The target was a HotDog ACOT-type domain-containing protein from bacteria.

Target sequence: MEQGRPTAHSRVTLSRIMSAIDVNLYGTVHGGVLMKFVDDVAGASAARHSGGTAVTAAIDEIVFLEPVRVGDLVHAYAQVNWAGSSSMEVGVRVTAERWDAVEPAPIPVATAYLVFVGIDVAGRPRRVPPVLPGDAEDRRRFQEAMIRRDHRLARRTAIQKARAEHDGSDG

Starting minibinder sequence: EKDAKDVKVEVTKDELSDGEENVYTATVTYGDKSDTQPIVVPADLDFTTEVEVTKDGEVNLIVTLSDGEKWIYPQPGVKVN

All structures and outcomes here were computed, and none was measured in an experiment.

## Round 1: positions 18 and 72

The binder received D to T at position 18 and I to L at position 72. Its loop residue D18 had formed a salt bridge with target R149 and touched L153, while I72 on strand 6 only grazed the target. Predicted affinity moved sharply upward, and the pair became the baseline.

T18 lay against target D150, and binder E20 took up the contacts with target R149 and L153. L72 met target M1 and Q3 and made backbone hydrogen bonds with E2 and G4. Either rearrangement could have explained the gain.

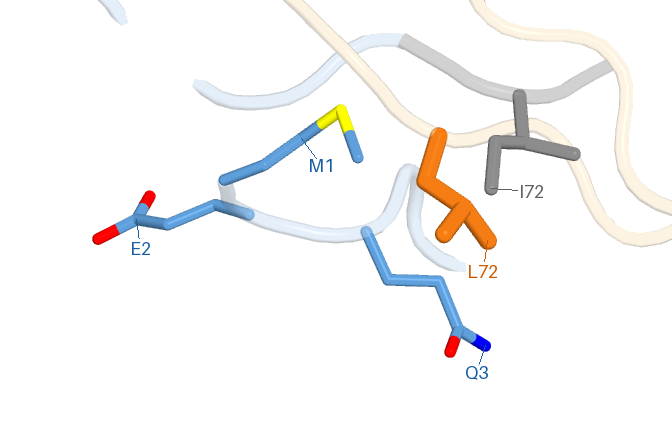
I to L at position 72 beside target M1, E2 and Q3, with the old side chain gray, the new one orange and target residues blue. Dashes in these pictures mark polar contacts in a single prediction; some don't hold up in repeat predictions, and the text doesn't count them.

## Round 2: positions 35 and 40

Strand 3 received D to M at position 35 and V to I at position 40. D35 had brushed target R139, and V40 had rested on target F142. The predicted consequence was a large loss in binding, and both were dropped.

M35 found no lasting partner, I40 reached target W82 as well as F142, and binder L16 and T18 lost helix contacts. Extra bulk at position 40 may have shifted the binder.

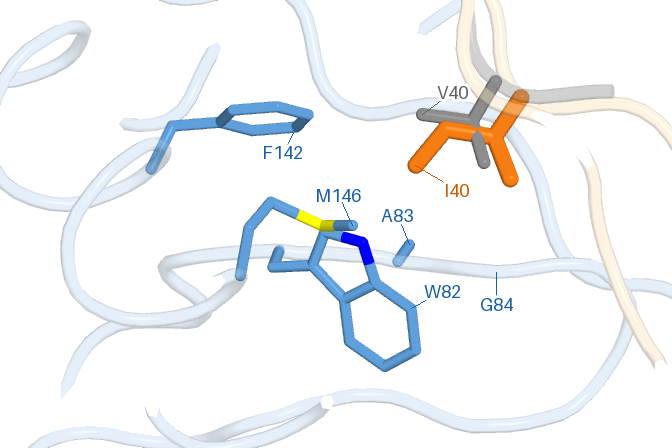
V to I at position 40 near target W82, F142 and M146.

## Round 3: position 70

K to E at position 70 reversed the charge of a strand 6 residue that touched target M1. Afterward, the binder showed far lower predicted affinity than the baseline, which stood. It could not be placed reliably on the target, so no contacts explained the loss.

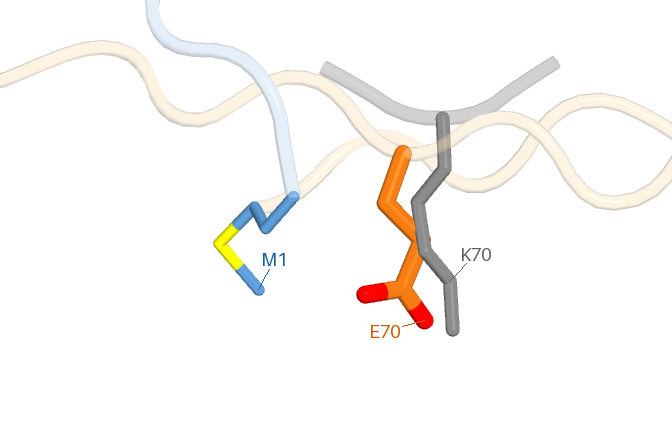
K to E at position 70 beside target M1.

## Round 4: positions 16 and 21

L to A at position 16 came with E to T at position 21. Loop residue L16 had touched target Q143, M146 and I147, while E21 on strand 2 lay against target W82 and paired with R149. What these produced was much weaker predicted binding, and neither was kept.

No dependable bound arrangement emerged. The shorter side chains probably sacrificed hydrophobic packing and a salt bridge together.

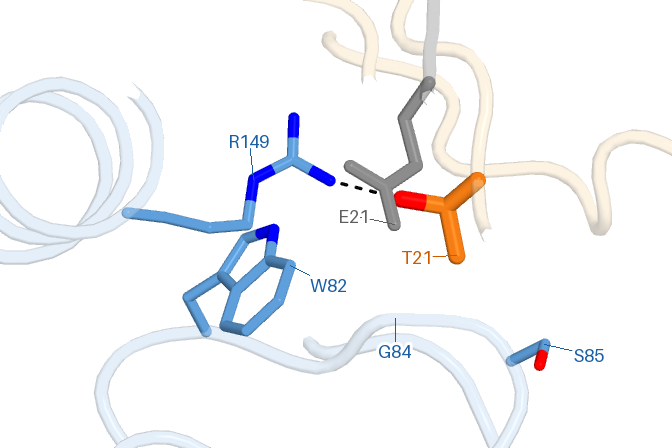
E to T at position 21 near target W82 and R149.

## Round 5: position 49

T to V at position 49 altered a strand 4 residue without a stable target contact. The variant was predicted to bind about equally well, and the baseline stayed. V49 also remained off the interface, a likely reason for the tie despite some contact shifts elsewhere.

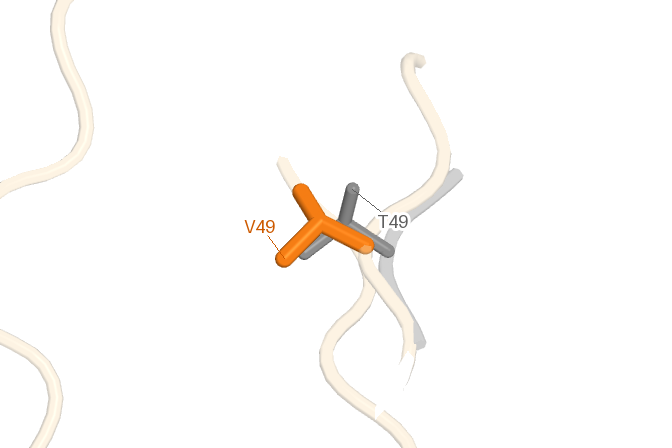
T to V at position 49, with no target residue near enough to draw.

## Round 6: positions 70 and 75

K to E at position 70 was paired with Q to F at position 75. K70 had touched target M1, and loop residue Q75 had no persistent partner. With both introduced, predicted binding improved, and they entered the baseline.

E70 still touched target M1, and binder D35 gained a salt bridge with target R139. Comparison with round 3 pointed to F75 as the difference, but it made no stable target contact, so its effect was presumably indirect.

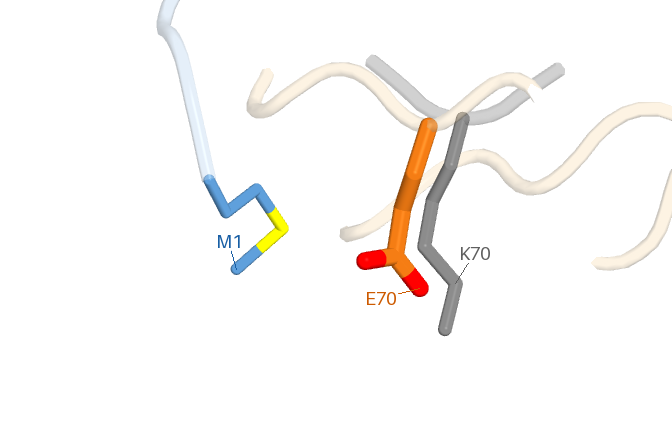
K to E at position 70 next to target M1.

## Round 7: positions 21 and 40

E to F at position 21 accompanied V to F at position 40. E21 had engaged target W82 and R149, and V40 target F142. Under these substitutions, modelled affinity fell steeply, and the baseline held.

The complex had no trustworthy geometry. Losing the salt bridge, crowding the site with aromatic rings, or both may have been responsible.

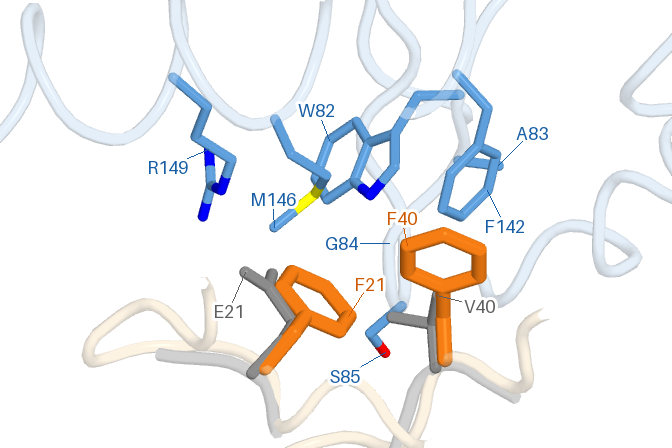
E to F at position 21 and V to F at position 40, overlaid on the earlier design's pose near target W82, F142 and R149.

## Round 8: positions 20 and 73

E to D at position 20 came with Y to N at position 73. Loop residue E20 had paired with target R149 and R156 and touched L153; Y73 on strand 6 had covered target P130 and L132. The computed result was a large loss in binding, and both were discarded.

D20 retained only target R149, and N73 only target L132. The shorter acid probably lacked reach, and a small amide seemed a poor replacement for a ring on a nonpolar patch.

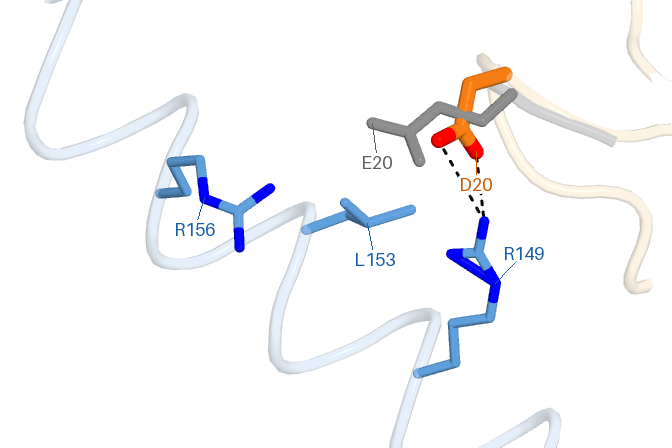
E to D at position 20 near target R149, L153 and R156.

## Round 9: position 45

L to T at position 45 changed a loop residue that skimmed target R127. The variant showed lower predicted affinity than the baseline and was set aside.

T45 had no lasting target contact, and target R139 traded its salt bridge with binder D35 for another hydrogen bond with binder T36. Leucine may have supported the loop's shape, though the contacts did not establish this.

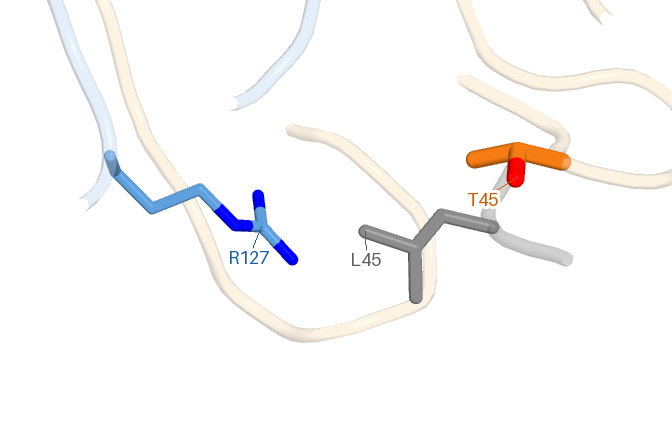
L to T at position 45 near target R127.

## Round 10: positions 45 and 67

L to F at position 45 was combined with D to S at position 67. L45 had grazed target R127, with which loop residue D67 formed a salt bridge. The pair produced much weaker modelled binding and was not retained.

F45 remained marginal, while S67 lost hold of the arginine. The missing charge was the likelier cause, although it was not tested alone.

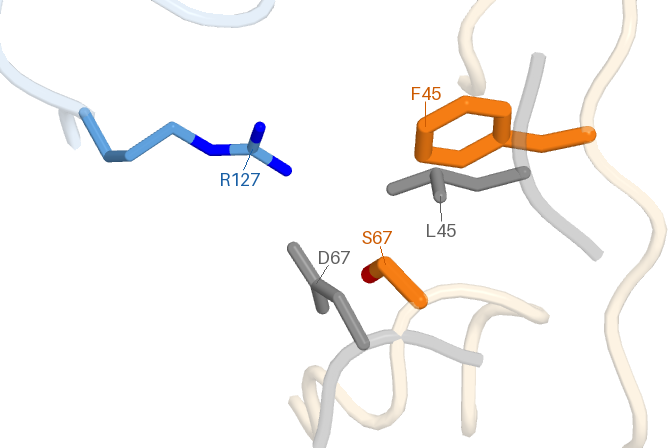
L to F at position 45 and D to S at position 67 around target R127.

## Round 11: positions 38 and 73

P to N at position 38 came with Y to F at position 73. P38 on strand 3 had nestled against target P133 and F142, and Y73 against target P130 and L132. The variant was expected to bind far worse, leaving the baseline unchanged.

No reliable complex was obtained. Since phenylalanine preserved the aromatic ring, suspicion fell on the lost proline, but a role for the tyrosine hydroxyl remained possible.

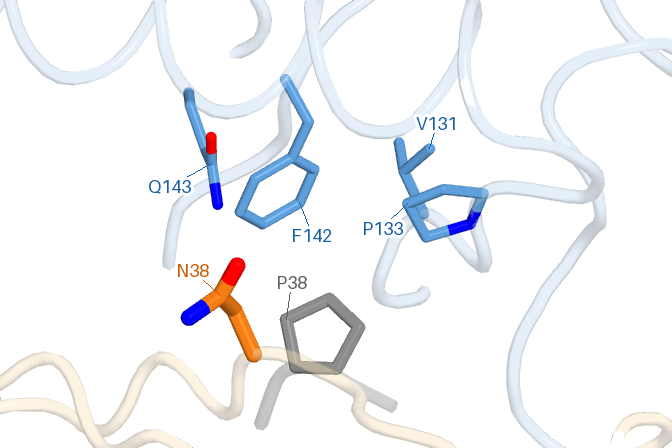
P to N at position 38 near target P133 and F142.

## Round 12: positions 38 and 62

P to Y at position 38 accompanied I to W at position 62. P38 had touched target P133 and F142, and I62 on strand 5 target M1. With these introduced, predicted binding weakened, and neither was carried forward.

Y38 kept target F142 and hydrogen-bonded to Q143 but left P133, while W62 still met target M1. Binder D35 and T36 lost their bonds to target R139, suggesting that strand 3 had been displaced.

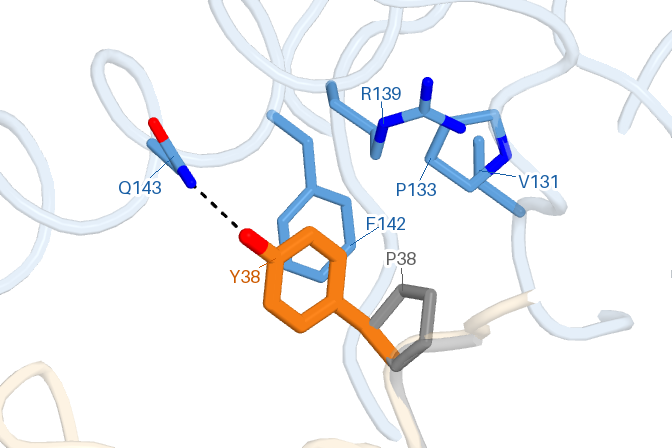
P to Y at position 38 near target P133, R139, F142 and Q143.

## Round 13: position 35

D to E at position 35 lengthened the acid that paired with target R139. Under this substitution, predicted affinity rose, giving a new baseline.

E35 itself held no stable contact. However, the backbone of binder G19 gained a hydrogen bond to target D150, binder Q37 bonded to the backbone of target P133, and binder W71 reached target V128. A subtle reseating may have outweighed the lost salt bridge.

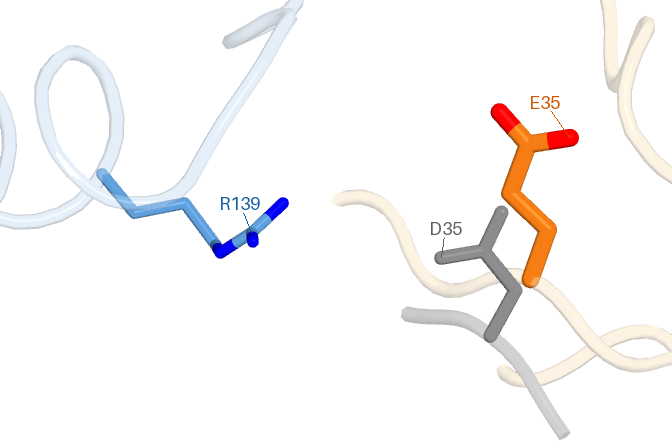
D to E at position 35 near target R139.

## Round 14: positions 65 and 69

L to Y at position 65 came with E to F at position 69. L65 on strand 5 had no regular partner, whereas E69 on strand 6 formed a salt bridge with target R127. The predicted consequence for binding was a loss, and the baseline stood.

Y65 brushed target R127, and F69 lay against it without a complementary charge. That missing attraction, along with lost contacts at target R149 and D150, plausibly explained the decline.

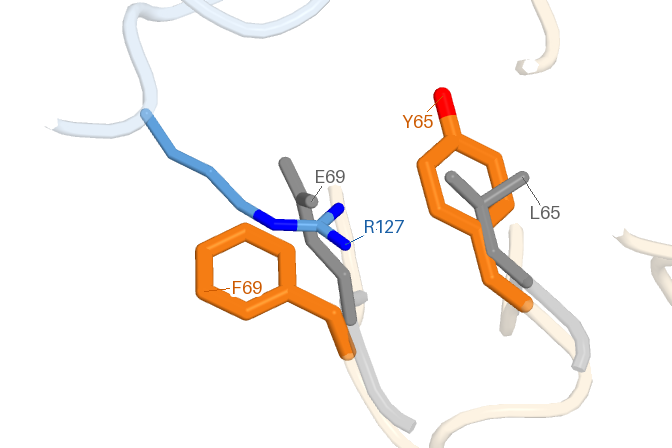
L to Y at position 65 and E to F at position 69 beside target R127.

## Round 15: positions 23 and 72

V to A at position 23 was paired with L to M at position 72. V23 on strand 2 had touched target M146, and L72 had run along target M1 to G4. The variant showed about the same predicted affinity as the baseline and was not adopted.

Both new residues preserved those contacts. The hydrogen bonds at position 72 used the backbone, which probably made its side chain easier to exchange.

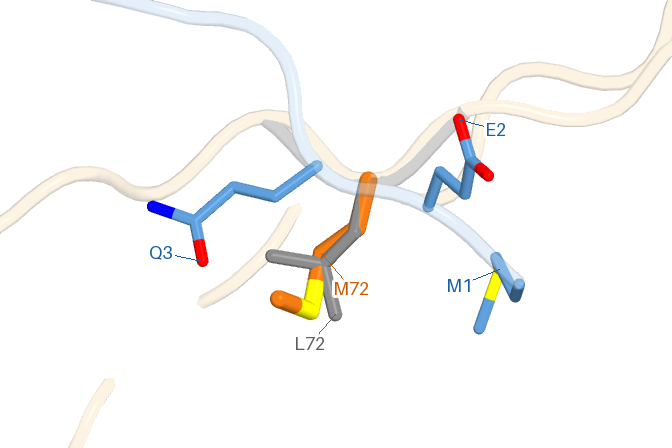
L to M at position 72 beside target M1, E2 and Q3.

## Round 16: positions 65 and 72

L to D at position 65 accompanied L to I at position 72. L65 had lacked a stable contact, while L72 held the target's N-terminus. What these produced was weaker predicted binding, and both were rejected.

I72 kept the backbone bonds, showing that they did not require leucine. D65 formed a salt bridge with target R127, but binder D67 and E69 lost theirs, so the added acid may have competed with them.

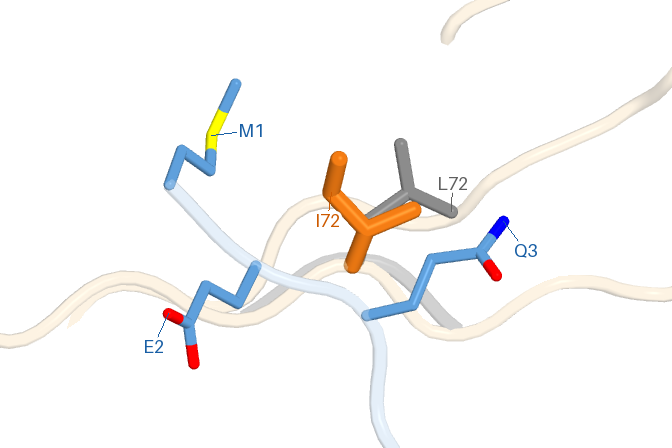
L to I at position 72 beside target M1, E2 and Q3.

## The final design and the target's preferences

The best design came from round 13 and was predicted to bind far better than the start, with a confidently modelled interface. It carried T18, E35, E70, L72 and F75.

Final sequence: EKDAKDVKVEVTKDELSTGEENVYTATVTYGDKSETQPIVVPADLDFTTEVEVTKDGEVNLIVTLSDGEEWLYPFPGVKVN

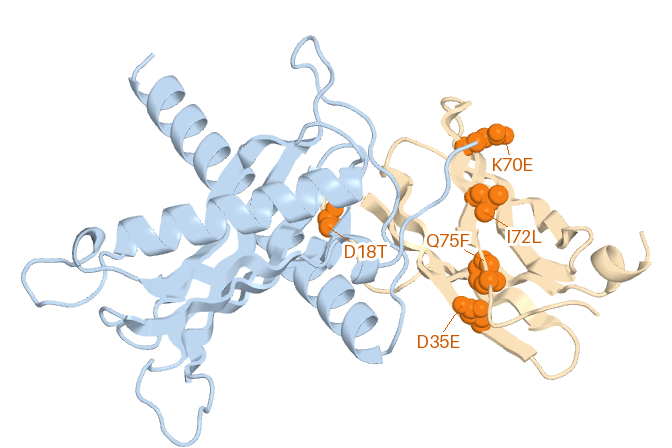
The final complex, with the target pale blue, the binder pale orange and side chains that differ from the start as orange spheres.

The predictions favored glutamates at binder positions 20 and 21 facing target R149, and acids at 67 and 69 facing target R127. The preferred designs also relied on nonpolar packing: binder L16 on target M146, compact P38 and V40 around target F142, and W71, Y73 and P74 along the target loop from V128 to L132. Leucine or methionine suited position 72, whose backbone paired with target E2 and G4. Binder E35 and F75 appeared to help indirectly.

The predictions disfavored variants that shortened or neutralized those arginine-facing acids, enlarged positions 38 or 40, shrank 16 or 73, or added an acid at 65. Those lessons came from paired substitutions, so individual blame remained uncertain. Threonine at 45, and glutamate at 70 without F75, each lowered predicted binding on their own.